# Shaping an antibody against a T9SS domain protein

The surface this antibody covers is a stretch of beta strands and adjoining loops, where hydrophobic side chains lie among polar and charged ones. It belongs to a T9SS C-terminal target domain-containing protein from *Mariniphaga sediminis*, and the sequence used may be just one domain of it. All structures and binding effects here come from computation, with nothing measured.

Target: MVFFSSASQKIQMRANDQDGTMAVSLFSPGGQLVRQNTLRSTGRNGLVDIFCTRGLSPGLYLVAIEMEKEIQCSKIVIFK

Starting antibody Fv: VH: EVQLVESGGGLVQPGGSLRLSCAASGYDYNVGAAHWVRQAPGKGLEWVGYNYPGLDVSNYNEKFKGRFTISSDKSKNTAYLQMNSLRAEDTAVYYCSRQYVLSNVHYWGQGTLVTVSS VL: DIQMTQSPSSLSASVGDRVTITCRASQASSNNRAWYQQKPGKAPKLLIYSTSRLHTGVPSRFSGSGSGTDFTLTISSLQPEDFATYYCQEDYNGILTFGQGTKVEIK

Structure prediction before any mutation:
């Protein structure tokens, strides 16, 4: 599950049952890639910061989380 | 192993339209971006744009915006390049490529030739 | 726009030679840089990604390095199968920019 935290100005994910390296990508609705990062997930329950949202305009963004042979996609609204 | 096969190239008159296809096999099509790259005869490589099938979003080299559209059909594991208002300078071999940042899996098709000539 | 200037445009070398090809980006905007090999009539083949990481199956005589605006491809001991054209590439937020190519020819 991926969500925006306005208090920390972060996009975060809840790490469940997944262990390994992942590539995370943030797209504008128009298709421009605006952030990309590589992260290690331990597969433990908890919050993982995947992007800092400083410098991003409020609005809708698309998040892709790629693992070796799997992808998860989410829509996120950034505000304030 | 993933294989990419381009098709749909051929001879077309200036002002015409053509749709190229890139069929993928052997992998989950939703992972990574599907790029189109072209190479004019005797020239270097030029990026056309991408589609990210997992999110169904596209982005383009500004040079082609308005004339070219990149899309995909996940049910057929196929990416498309729709080219309109073709000009002689669009003559090139068109490659599709799947490029993955996380893994060492980078694939290119063999290319399809588009010739724009009267 | 990011522009890539690749040098030399061509070179002649003998089997066993050390070959270095350089690329200069107009801006220091990315660490996601790649090198490709292309033979006539064939699609480009990835050699190096992320500036210095060797792609699977590529011989260890190939290496990449660089920082800022400058990065290089080195072939430590040129082999007969290495005669080809080489391209550098930068990936800036999904936008790909290629150098103009370097043709490596047998002396």
């Amino acid at each position: 599950m991926v969500f925006f935290s306005s208090a920390s100005q972060k996009i975060q994910m809840r790490a469940n049952d997944q262990d390994g390296t992942m590539a995370v990508s943030l797209f504008s609705p128009g298709g421009q890639l605006v952030r990309q990062n590589t992260l290690r997930s331990t597969g433990r329950n908890g919050l993982v910061d995947i992007f800092c949202t400083r410098g991003l305009s409020p609005g809708l963004y698309l998040v892709a989380i790629e693992m070796e042979k799997e992808i998860q996609c989410s829509k996120i609204v950034i505000f304030k | 192993e993933v294989q990419l096969v381009e098709s749909g190239g051929g001879l077309v008159q200036p002002g015409g339209s053509l749709r190229l296809s890139c069929a993928a096999s052997g992998y989950d099509y939703n992972v990574g971006a599907a790029h189109w790259v072209r190479q004019a005869p005797g020239k270097g490589l030029e990026w056309v744009g991408y589609n990210y099938p997992g999110l169904d979003v596209s982005n383009y080299n500004e040079k082609f915006k308005g004339r070219f559209t990149i899309s995909s059909d996940k049910s057929k594991n196929t990416a498309y390049l729709q080219m309109n208002s073709l000009r002689a300078e669009d003559t090139a071999v068109y490659y599709c490529s799947r490029q993955y940042v996380l893994s060492n899996v980078h694939y290119w098709g063999q290319g399809t030739l588009v010739t724009v000539s009267s | 726009d990011i522009q890539m200037t690749q040098s030399p445009s061509s070179l002649s070398a003998s089997v066993g030679d050390r070959v270095t090809i350089t690329c200069r980006a107009s801006q220091a905007s990315s660490n996601n840089r790649a090198w490709y090999q292309q033979k006539p009539g064939k699609a480009p083949k990835l050699l190096i990604y992320s500036t210095s990481r060797l792609h699977t199956g590529v011989p260890s005589r190939f290496s990449g390095s660089g920082s800022g605006t400058d990065f290089t491809l080195t072939i430590s001991s040129l082999q007969p199968e290495d005669f080809a054209t080489y391209y550098c590439q930068e990936d800036y937020n999904g936008i790909l920019t290629f150098g103009q190519g370097t043709k490596v020819e047998i002396k």

HC and LC mark the antibody's heavy and light chains, each numbered sequentially. Every mutant is compared with the parent sequence, the best design up to that point.

## 1. HC Gly32Arg

HC Gly32, in CDR-H1, has no steady contact with the target. Arginine here is predicted to diminish binding sharply, and the parent sequence stays.

The mutant cannot be placed on the target with confidence. A position that holds glycine may simply lack room for a long, charged side chain.

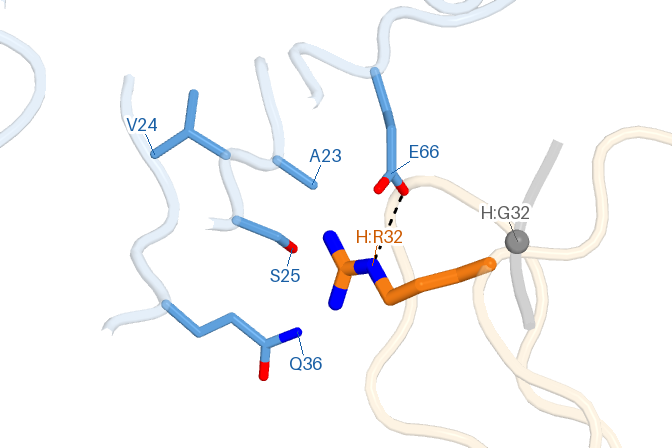
HC Gly32Arg near target Ala23, Ser25, Gln36 and Glu66, with the old side chain gray, the new one orange and the target's residues blue. Only one of the repeated predictions is pictured each time, with dashes for its possible hydrogen bonds; the description keeps to bonds found in a majority of the models.

## 2. HC Val31Trp

Next door, HC Val31 rests against target Ile71. Tryptophan is expected to make little difference and is not kept.

The pose shifts, and the indole finds no lasting partner. The valine's contact with Ile71 appears dispensable.

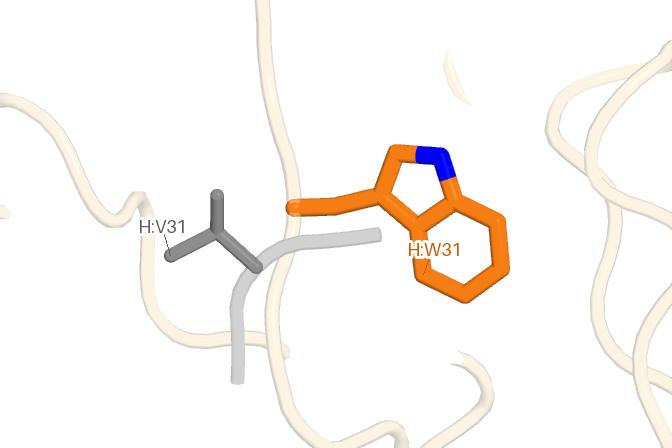
HC Val31Trp, with the old binder overlaid on the new pose and no target residue close enough to draw.

## 3. LC Asn93Leu

In CDR-L3, LC Asn93 only grazes target Leu33. The mutation to leucine is predicted to boost binding, and it joins the parent sequence.

The new side chain nestles against target Leu33 and Arg35. Leucine is close to asparagine in size but nonpolar, which probably suits both Leu33 and the hydrocarbon stem of the arginine.

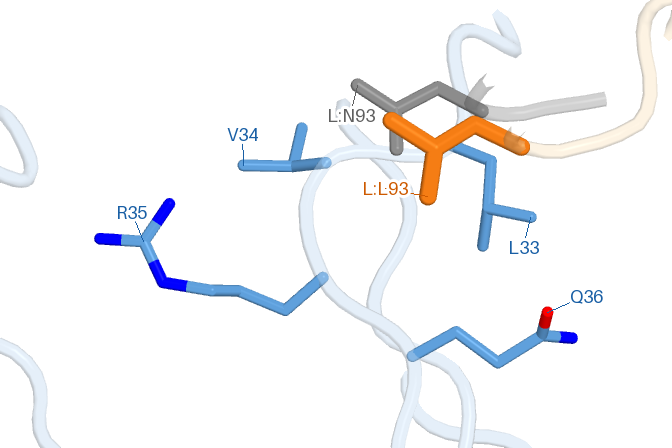
LC Asn93Leu beside target Leu33, Val34, Arg35 and Gln36.

## 4. HC Tyr100Asn

HC Tyr100, in CDR-H3, makes only glancing contact with target Glu66. Asparagine is expected to hurt, so tyrosine remains.

The asparagine has no steady contact, and the pose shifts. HC Tyr50 loses its hold on target Phe27 and the Gly31 backbone, while HC Tyr52 leaves target Ala64. The ring at position 100 may support the binding loops more than it grips the target.

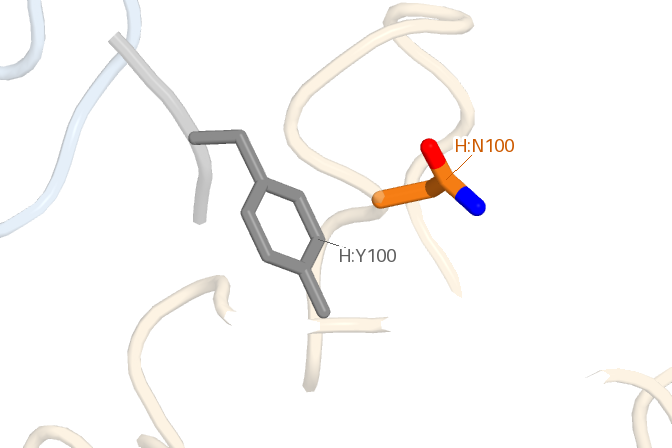
HC Tyr100Asn, with the old binder overlaid on the new pose and no target residue within drawing range.

## 5. HC Tyr50Asp

HC Tyr50, in CDR-H2, lies against target Phe27 and hydrogen bonds to the backbone of target Gly31. With aspartate, predicted binding diminishes steeply, and the mutation is dropped.

No reliable pose emerges. Aspartate is probably too short to supply either interaction, and it would put a charge beside a hydrophobic ring.

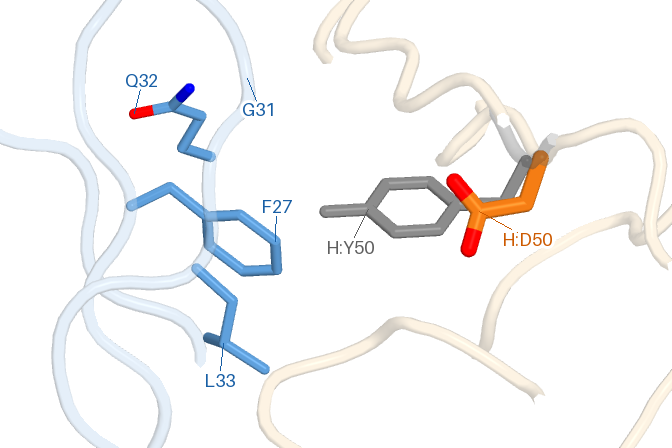
HC Tyr50Asp laid onto the earlier design's pose, near target Phe27, Gly31, Gln32 and Leu33.

## 6. HC Val57Tyr

HC Val57 also touches target Phe27 and Gly31. Tyrosine is predicted to diminish binding, leaving the parent sequence unchanged.

The antibody adopts a different pose, with the tyrosine against target Leu60. The space beside Phe27 seems too tight for the extra bulk.

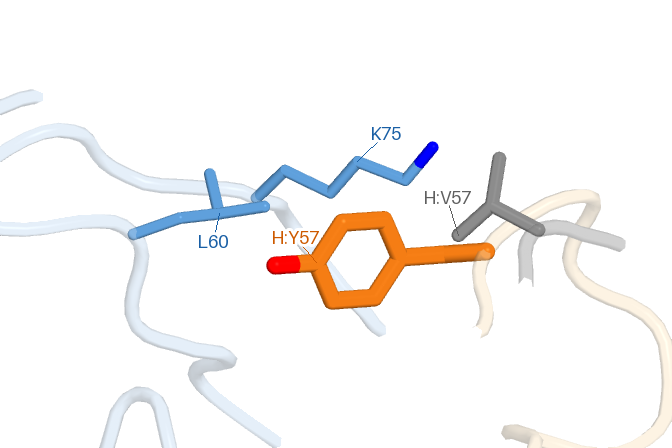
HC Val57Tyr near target Leu60 and Lys75, with the old binder overlaid on the new pose.

## 7. HC-adjacent CDR-L3: LC Gly94Met

LC Gly94 just brushes target Leu33. Methionine is expected to help and is carried forward.

It reaches both Phe27 and Leu33 on the target, plausibly covering hydrophobic surface that glycine leaves open. Elsewhere, HC Tyr27 gains a hydrogen bond to the backbone of target Glu68. Target Glu66 picks up a hydrogen bond from the HC Gly32 backbone and a contact with HC Val101, so some of the benefit may come from better overall seating.

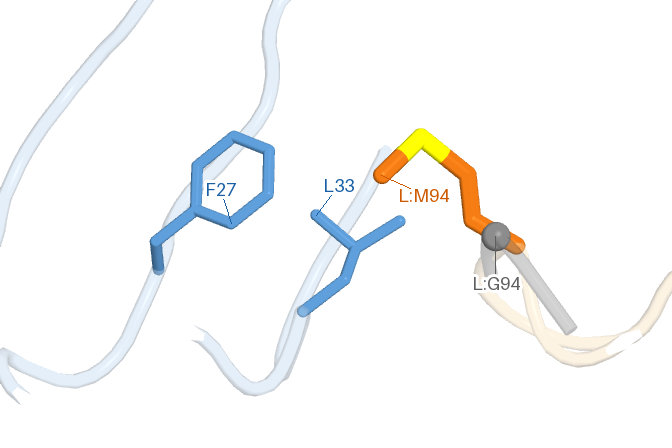
LC Gly94Met with target Phe27 and Leu33.

## 8. HC Val57Ile

HC Val57 still sits against target Phe27 and Gly31. Isoleucine, one carbon larger, is expected to hurt and is set aside.

It keeps both contacts. HC Val31 now meets target Lys69, and HC Asn59 hydrogen bonds to the target Gly31 backbone. However, HC Tyr50 loses Phe27 and its own bond to Gly31, and HC Tyr27 loses its bond to target Glu68. Together with the tyrosine mutant, this suggests that added bulk at position 57 disturbs a close fit.

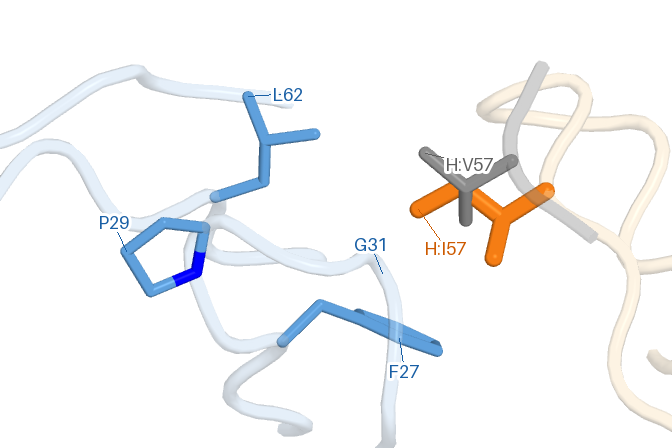
HC Val57Ile among target Phe27, Pro29, Gly31 and Leu62.

## 9. HC Gly54Ala

HC Gly54, in CDR-H2, lightly touches target Ile71 and Cys73. Adding a methyl group is predicted to boost binding, and this mutant becomes the parent sequence.

The alanine settles against Ile71, likely filling a small hydrophobic gap. The HC Leu102 backbone also gains a hydrogen bond to target Glu66, while the bond from HC Tyr27 to target Glu68 disappears.

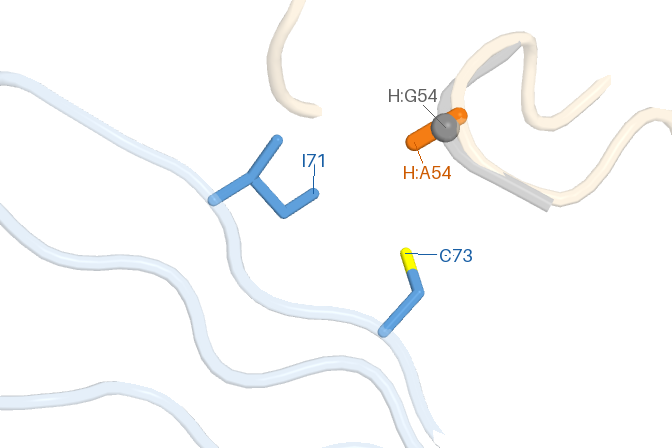
HC Gly54Ala next to target Ile71 and Cys73.

## 10. LC Asn31Ser

LC Asn31, in CDR-L1, makes no consistent target contact. Serine leaves predicted binding essentially unchanged and is not adopted.

It also stays clear of the target, which probably explains why this exchange of small polar residues matters so little.

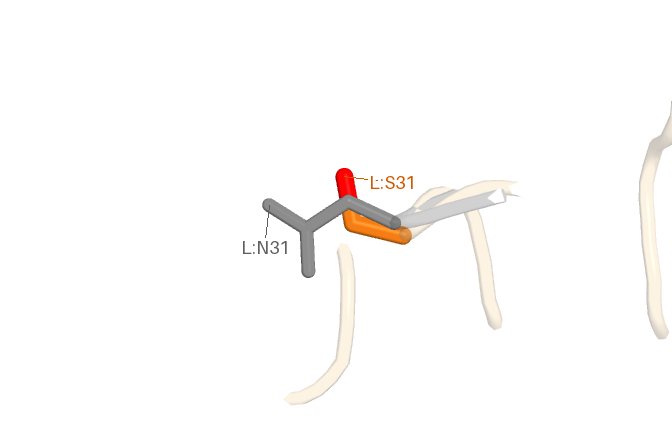
LC Asn31Ser, with no target residue near enough to show.

## 11. LC Met94Leu

LC Met94 covers target Phe27 and Leu33. Leucine is expected to neither help nor hurt, so methionine stays.

The leucine reaches the same partners. This spot seems to need a medium-sized hydrophobic side chain, with no special role for sulfur.

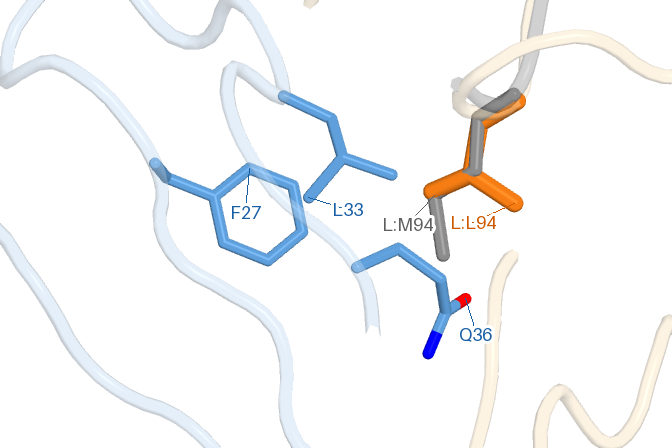
LC Met94Leu near target Phe27, Leu33 and Gln36.

## 12. HC Val101Pro

In CDR-H3, HC Val101 contacts target Gln36 and Glu66, and its backbone hydrogen bonds to Glu66. Proline is predicted to bind about as well, and the parent sequence stands.

Proline still leans on Glu66 but loses Gln36 and, having no backbone NH, the hydrogen bond. The bond from HC Leu102 to Glu66 goes too. The contacts do not explain why these losses cost so little.

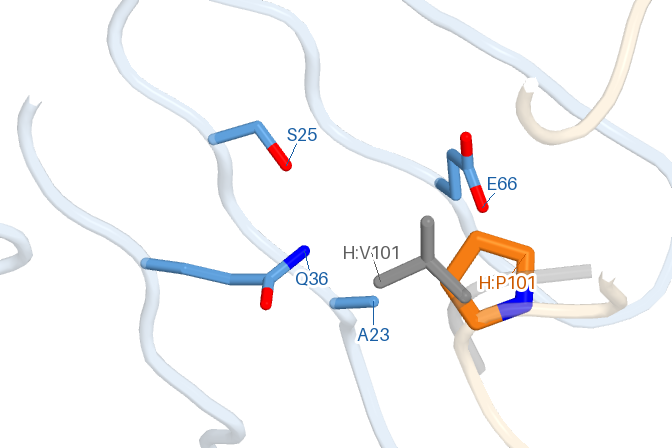
HC Val101Pro near target Ala23, Ser25, Gln36 and Glu66.

## 13. HC Tyr52Arg

HC Tyr52 lies against target Phe27, Ala64 and Ile71. Arginine is expected to hurt badly and is discarded.

The mutant has no trustworthy pose. These partners are all nonpolar, so trading an aromatic ring for a charge likely spoils the core of the interface.

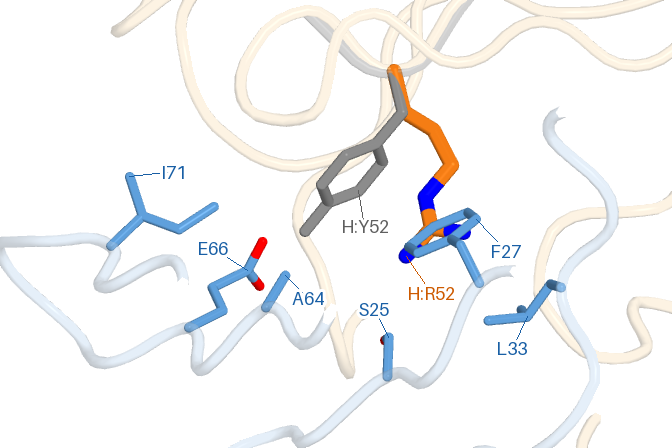
HC Tyr52Arg laid onto the earlier design's pose, near target Phe27, Ala64, Glu66 and Ile71.

## 14. HC Leu55Val

HC Leu55 fits among target Phe27, Leu62 and Cys73. The mutation to valine is predicted to diminish binding, so leucine is retained.

Valine touches the same residues, and the contacts alone do not account for the loss. Its shorter side chain may fill the space less snugly.

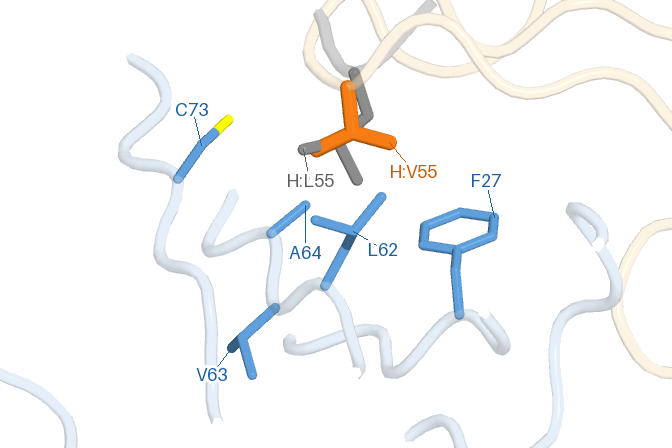
HC Leu55Val among target Phe27, Leu62, Ala64 and Cys73.

## 15. HC Val101Phe

HC Val101 meets target Gln36 and Glu66, with a backbone hydrogen bond to the latter. No real change in binding is expected from phenylalanine, and valine stays.

The ring touches Gln36, but the position's contacts with Glu66 vanish. Since proline is tolerated too, neither valine's shape nor its hydrogen bond appears essential.

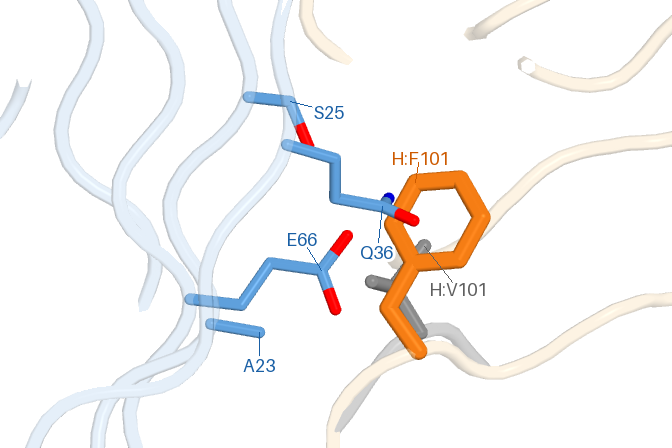
HC Val101Phe near target Ala23, Ser25, Gln36 and Glu66.

## What the predictions favor

The best design combines LC Asn93Leu/Gly94Met with HC Gly54Ala. It is predicted to bind far better than the starting antibody, with a confidently modelled interface.

Final sequence: VH: EVQLVESGGGLVQPGGSLRLSCAASGYDYNVGAAHWVRQAPGKGLEWVGYNYPALDVSNYNEKFKGRFTISSDKSKNTAYLQMNSLRAEDTAVYYCSRQYVLSNVHYWGQGTLVTVSS VL: DIQMTQSPSSLSASVGDRVTITCRASQASSNNRAWYQQKPGKAPKLLIYSTSRLHTGVPSRFSGSGSGTDFTLTISSLQPEDFATYYCQEDYLMILTFGQGTKVEIK

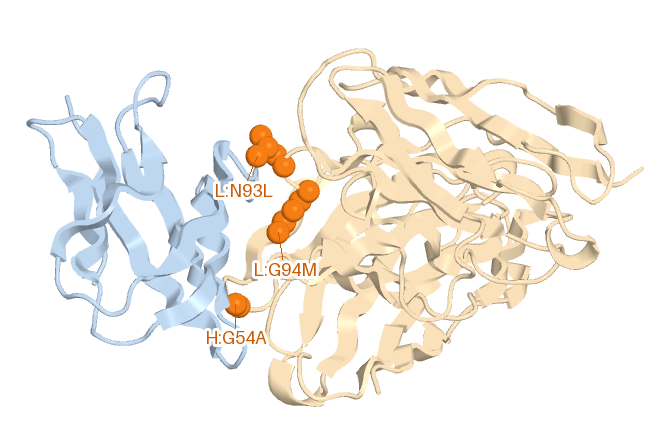
The final complex, with the target pale blue, the binder pale orange and the side chains that differ from the start as orange spheres.

The predictions favor close hydrophobic cover around target Phe27, supplied mainly by CDR-H2. That means tyrosines at HC 50 and 52, the first also bonding to the backbone of target Gly31 and Leu33. It also means leucine at HC 55, reaching target Leu62 and Cys73, and a compact valine at HC 57.

The predicted gains come from giving light contacts more nonpolar surface: alanine at HC 54 against target Ile71, leucine at LC 93 along target Leu33 to Arg35, and methionine or leucine at LC 94 over Phe27 and Leu33. Nearby, HC Leu102 covers target Thr21 to Ala23 and Met67, though no mutant tests it. Target Glu66 accepts hydrogen bonds from the antibody backbone, but those from CDR-H3 appear optional.

HC 31, HC 101 and LC 31 tolerate the mutations tried. The changes to avoid are the charged replacements at HC 32, 50 and 52, extra bulk at HC 57, a shorter side chain at HC 55, and trading away HC Tyr100, which seems to matter despite its slight contact with the target.